Our starting design was a 122-residue nanobody that sat against a fungal cytochrome b5 heme-binding domain-containing protein, touching its helices and loops with all three CDRs and a little of the framework. Every structure and every change in binding described here was computed, and none was measured at the bench.

The target sequence was: MMEPTTKPTHPPKDDPISVDDLKQFDGSDESKPVYVAVKGDIFDVSPKREMYAPGKGYHIFAGKDGSRGLGMSSLKPEDAVSDYSTLDDKQLKVLNDWHAYYTKRYNIVGKVVQS

The starting nanobody was: QVQLVESGGALVQPGGSLRLSCAASGFTFDAYVSRWYRQAPGKEREWVATIMAEGAPPAYEDSVKGRFTISRDDARNTVYLQMNSLKPEDTAVYYCAKDVYDYSSGKYIESWGQGTQVTVSS

Residues are numbered sequentially along each chain, with no antibody numbering scheme. In CDR1, A31 rested on target G57 and Y58, and R35 hydrogen-bonded to the backbone of target S73. In CDR2, M52 lay against target F61, S73, L75 and W98, while P57 met the target helix bearing D97, W98 and Y101. CDR3 laid tyrosines on the target around I60, K76 and P77, and framework residues W47 and D62 held target K90.

We begin with A to L at position 31, after which the binder showed a predicted loss in affinity relative to the start. The leucine kept target Y58 and reached M51, but gave up G57, and binder A53 also came off Y58. A larger side chain may have kept CDR1 from lying close to this loop. The starting design remained the current lead.

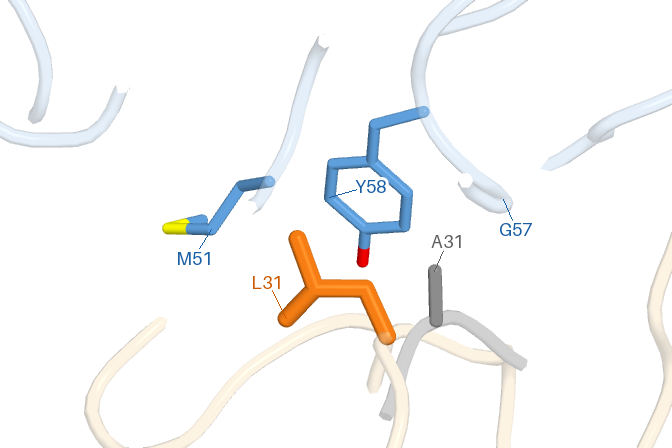
A to L at position 31 is shown near target M51, G57 and Y58, with the old side chain gray, the new one orange and target residues blue. Throughout, dashed lines are the polar contacts of just the one model drawn; the text follows the consensus of the predictions, so the two can differ.

Introducing E to W at position 54 lowered the predicted affinity. This CDR2 residue left target M2 for M51 and Y58, and its backbone hydrogen-bonded to target Y101. However, binder M52 lost its backbone bond to target Y58 and its contacts with F61 and L75. Accommodating the indole apparently cost more than it returned, and the glutamate stayed.

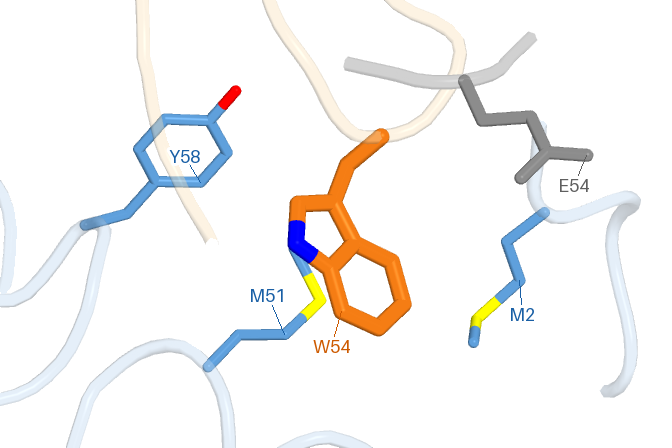
E to W at position 54 is shown with target M2, M51 and Y58.

Next came the binder carrying A to K at position 53, which was predicted to outperform the current lead. The lysine only grazed target Y58, where the alanine had packed, so its own contacts did not explain the gain. The benefit may have come from adjustments nearby: binder V33 met target S73, and binder R35 bonded to the backbone of target M72, although some CDR2 contacts were lost. This design became the current lead.

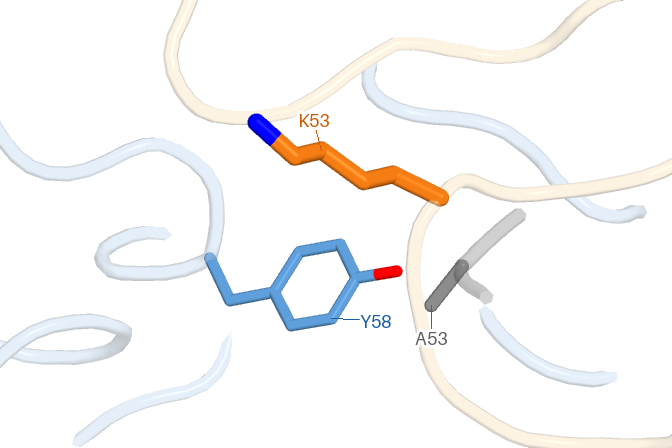
A to K at position 53 is shown beside target Y58.

When A to L at position 31 was combined with K to F at position 53, predicted binding went down sharply. The leucine kept the alanine's partners, and the phenylalanine settled among target M51, Y58, W98 and Y101. Yet binder R35 lost its hydrogen bond to target M72, and binder E54 lost its bonds to target Y58 and Y101. Extra hydrophobic contact perhaps could not repay those losses. Neither mutation was kept.

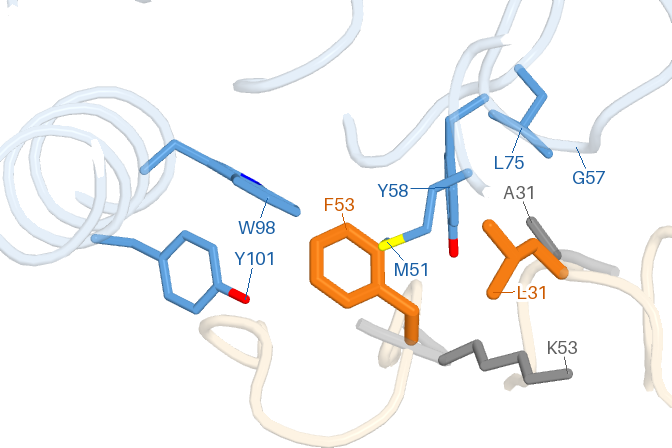
A to L at position 31 and K to F at position 53 appear with target M51, G57, Y58, L75, W98 and Y101.

Together, P to K at position 58 and D to G at position 99 were predicted to benefit binding. In CDR2, the lysine brushed target V94, where the proline had no steady partner. In CDR3, position 99 stayed at the fringe of target L75. Elsewhere, binder M52 gained target S74, and binder K53 engaged target Y58 and Y101 as binder E54 let them go. This design alone could not separate the two mutations, and both went forward.

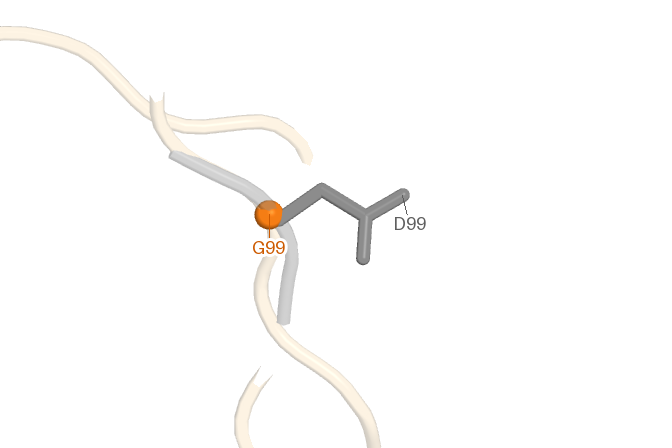
D to G at position 99 is shown, with no target residue near enough to draw.

For the variant with A to K at position 59, computed affinity was far lower than for the current lead. The longer CDR2 side chain pressed more fully on target V94, but binder W47 lost target K90, and binder M52 lost target Y58 and S74. Added bulk, or a positive charge near K90, may have unsettled this edge of the interface. The alanine was retained.

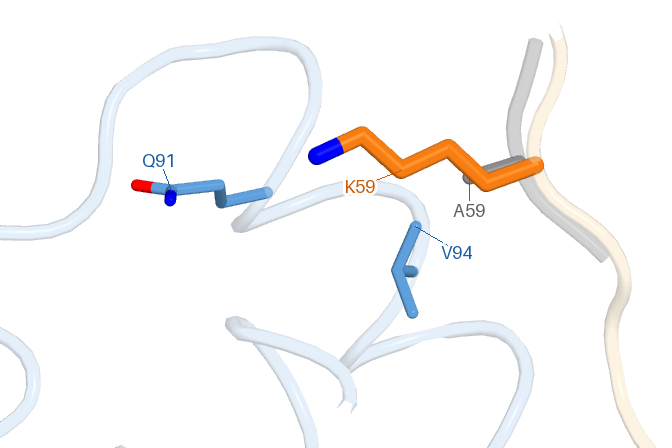
A to K at position 59 is shown with target Q91 and V94.

After Y to I at position 32, the binder showed a large loss in modelled affinity. The tyrosine had only skimmed target L75, whereas the isoleucine lay against G57, Y58 and L75. Its CDR1 neighbour A31 lost both G57 and Y58, and binder W47 left target K90. The new contacts seemed to come at the expense of existing ones, and the mutation was dropped.

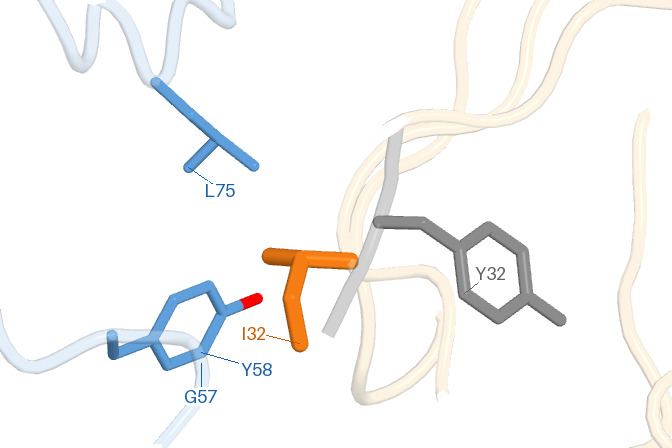
Y to I at position 32 is shown with target G57, Y58 and L75.

Introducing Y to W at position 101 of the binder kept predicted affinity about the same. Either ring rested on target P77, and nothing else changed at the interface. Aromatic faces pair well with proline, and the smaller ring was presumably enough for this CDR3 contact. The current lead kept its tyrosine.

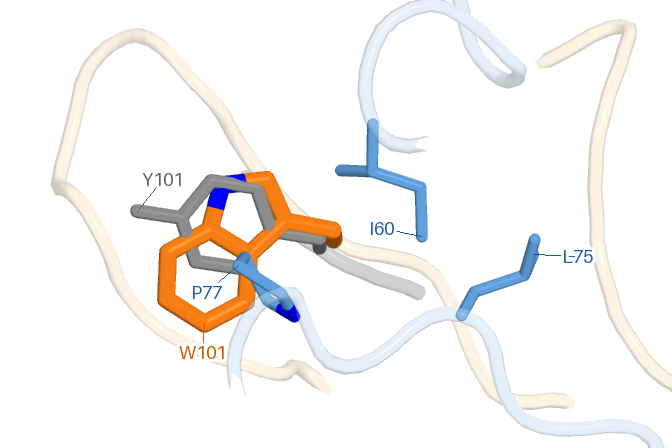
Y to W at binder position 101 is shown with target I60, L75 and P77.

The design carrying A to G at position 56 was predicted to bind better than the current lead. The alanine's contact with target W98 disappeared, and the glycine made only glancing contact with target Y101. Binder K53 meanwhile traded its hydrogen bond to that tyrosine for packing against it. Glycine's backbone freedom may have let CDR2 settle more comfortably. This became the current lead.

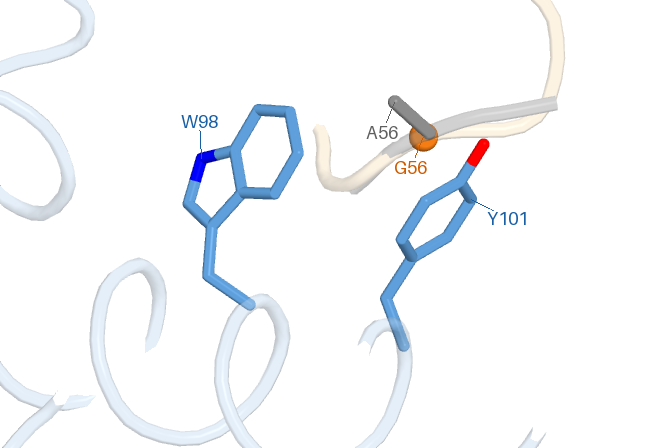
A to G at position 56 is shown with target W98 and Y101.

With Y to A at position 32 and Y to D at position 108, predicted binding fell steeply. Binder Y32 had lightly touched target L75, and Y108 in CDR3 had covered L75 and K76. The new design could not be placed reliably on the target, so there were no new contacts to explain the loss or divide the blame. Both tyrosines stayed.

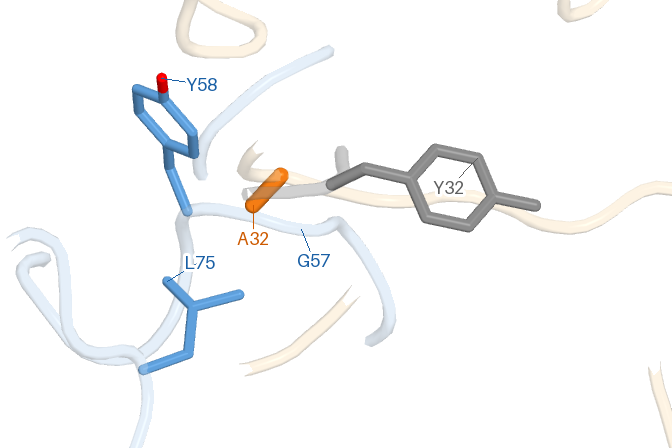
Y to A at position 32 is shown with target G57, Y58 and L75.

G to D at position 99, which restored the original residue, was predicted to be strongly detrimental. The glycine's faint contact with target L75 vanished, and binder Y103 came off target H59. This isolated one half of the earlier paired mutation and showed that the glycine mattered in the current lead, perhaps by shaping CDR3 or by avoiding a poorly accommodated charge. It was kept.

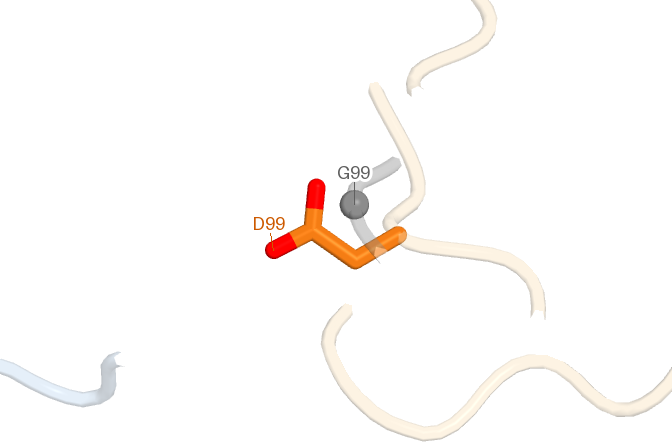
G to D at position 99 is shown, with no target residue within drawing distance.

The variant with K to I at position 53 had a computed affinity similar to the current lead's. By now the lysine lay against target M51, Y58, W98 and Y101, and the isoleucine kept all but M51. That suggested the lysine served mainly through its hydrocarbon stem, with the charge dispensable against this aromatic patch. The current lead was unchanged.

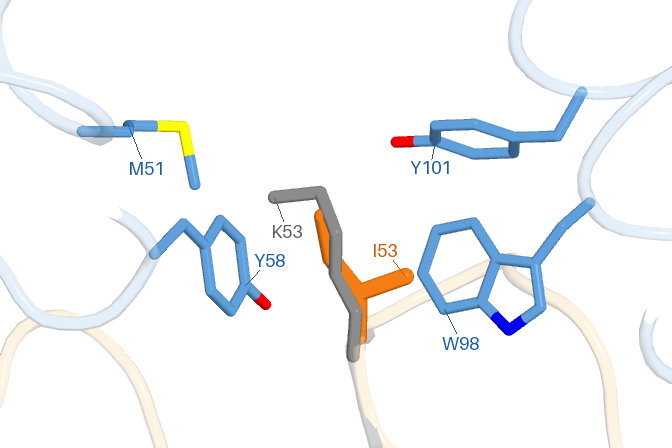
K to I at position 53 is shown with target M51, Y58, W98 and Y101.

After K to W at position 53 and G to M at position 99, the binder suffered a large predicted loss in affinity. The tryptophan kept the lysine's partners and added a hydrogen bond to target Y101, while the methionine, like the glycine, scarcely reached target L75. The contacts did not explain the result. Losing the glycine was a plausible cause, but the tryptophan could not be cleared, and both mutations were discarded.

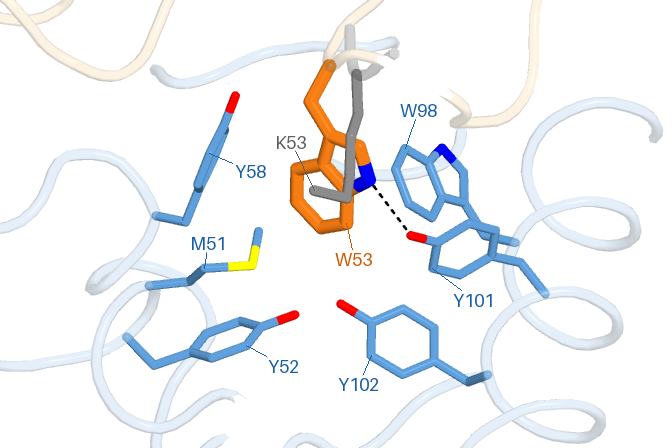
K to W at position 53 is shown with target M51, Y52, Y58, W98, Y101 and Y102.

Introducing M to K at position 52 greatly lowered predicted affinity. The methionine had nestled against target S73, S74, L75 and W98, and with lysine there was no dependable model of the complex. The two side chains are similar in length, so the likely problem was placing a charge in a sheltered, partly hydrophobic site. The methionine stayed.

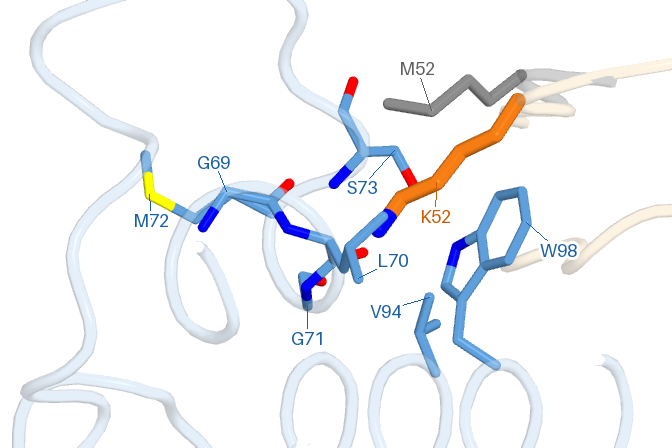
M to K at position 52 is laid onto the earlier design's pose, among target G69, L70, G71, M72, S73, V94 and W98.

The binder carrying A to V at position 31 and K to F at position 53 was predicted to underperform the current lead. The valine added target M51 to G57 and Y58, while the phenylalanine lost M51 and kept the aromatic patch. Neither mutation was isolated or retained, though the result fitted the earlier losses whenever position 31 grew.

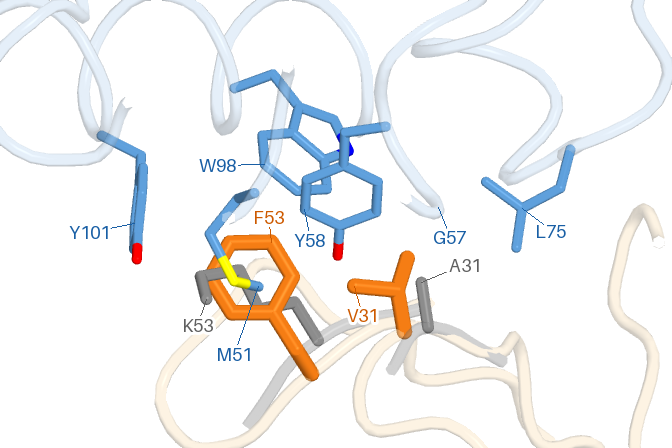
K to F at position 53 and A to V at position 31 appear with target M51, G57, Y58, L75, W98 and Y101.

When G to R at position 55 was made alongside P to A at position 57, modelled binding dropped a long way. The glycine had hardly met target Y101, whereas the arginine spread over D97, W98 and Y101. The alanine lost the proline's hold on D97 and W98, and binder W47, M52 and K53 each gave up contact too. CDR2 may have shifted, through added bulk, lost rigidity or both. The current lead stood.

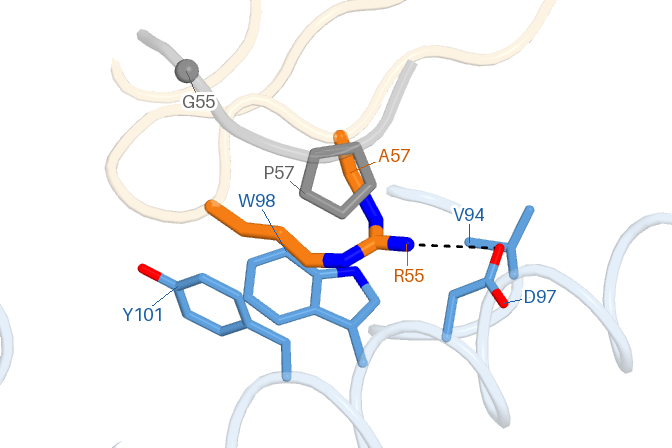
G to R at position 55 and P to A at position 57 appear near target V94, D97, W98 and Y101, with the old binder laid onto the new pose.

G to F at position 55 with Y to D at position 108 was predicted to be roughly neutral for binding. The phenylalanine found target M2, and the aspartate gave up target L75 but formed a salt bridge with K76. The two effects could have offset each other. Still, aspartate being tolerated here cast suspicion on position 32 in the earlier pairing. Neither mutation was adopted.

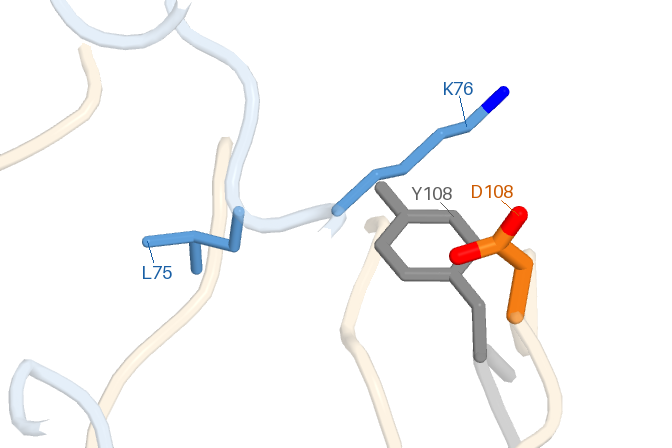
Y to D at position 108 is shown with target L75 and K76.

The best design overall therefore carried A to K at position 53, A to G at position 56, P to K at position 58 and D to G at position 99. It was predicted to bind far better than the start, with a confidently modelled interface.

Its sequence was: QVQLVESGGALVQPGGSLRLSCAASGFTFDAYVSRWYRQAPGKEREWVATIMKEGGPKAYEDSVKGRFTISRDDARNTVYLQMNSLKPEDTAVYYCAKGVYDYSSGKYIESWGQGTQVTVSS

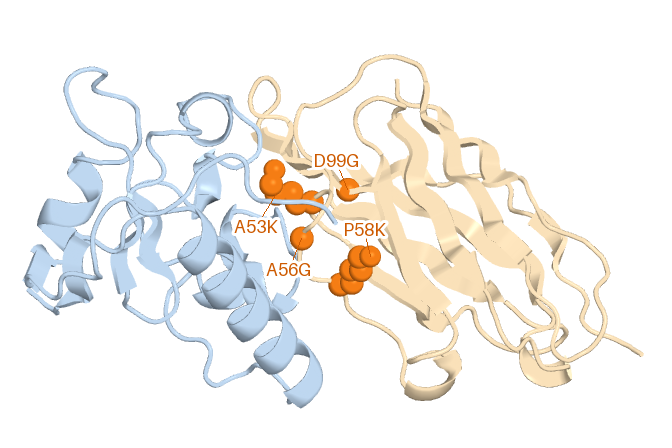
The whole final complex shows the target in pale blue, the binder in pale orange and the side chains that differ from the start as orange spheres.

So what did this target want? The predictions favored an uncharged methionine at binder position 52, against target L75 and W98, and an aliphatic stretch at 53, from lysine or isoleucine, against target Y58, W98 and Y101. They favored small residues elsewhere in the binder: alanine at 31 and glycine at 56 and 99. Either tyrosine or tryptophan served at binder position 101, over target P77. Around these, the best design kept P57 on the target helix, R35 and Y103 bonded to the target backbone, and W47 and D62 on target K90, although none of these was mutated alone.

The predictions argued against lysine at binder positions 52 or 59, leucine at 31, tryptophan at 54, aspartate at 99, and the replacements tried for Y32. Above all, they tended to disfavor side chains that won contacts for themselves while their neighbours lost hold of the target.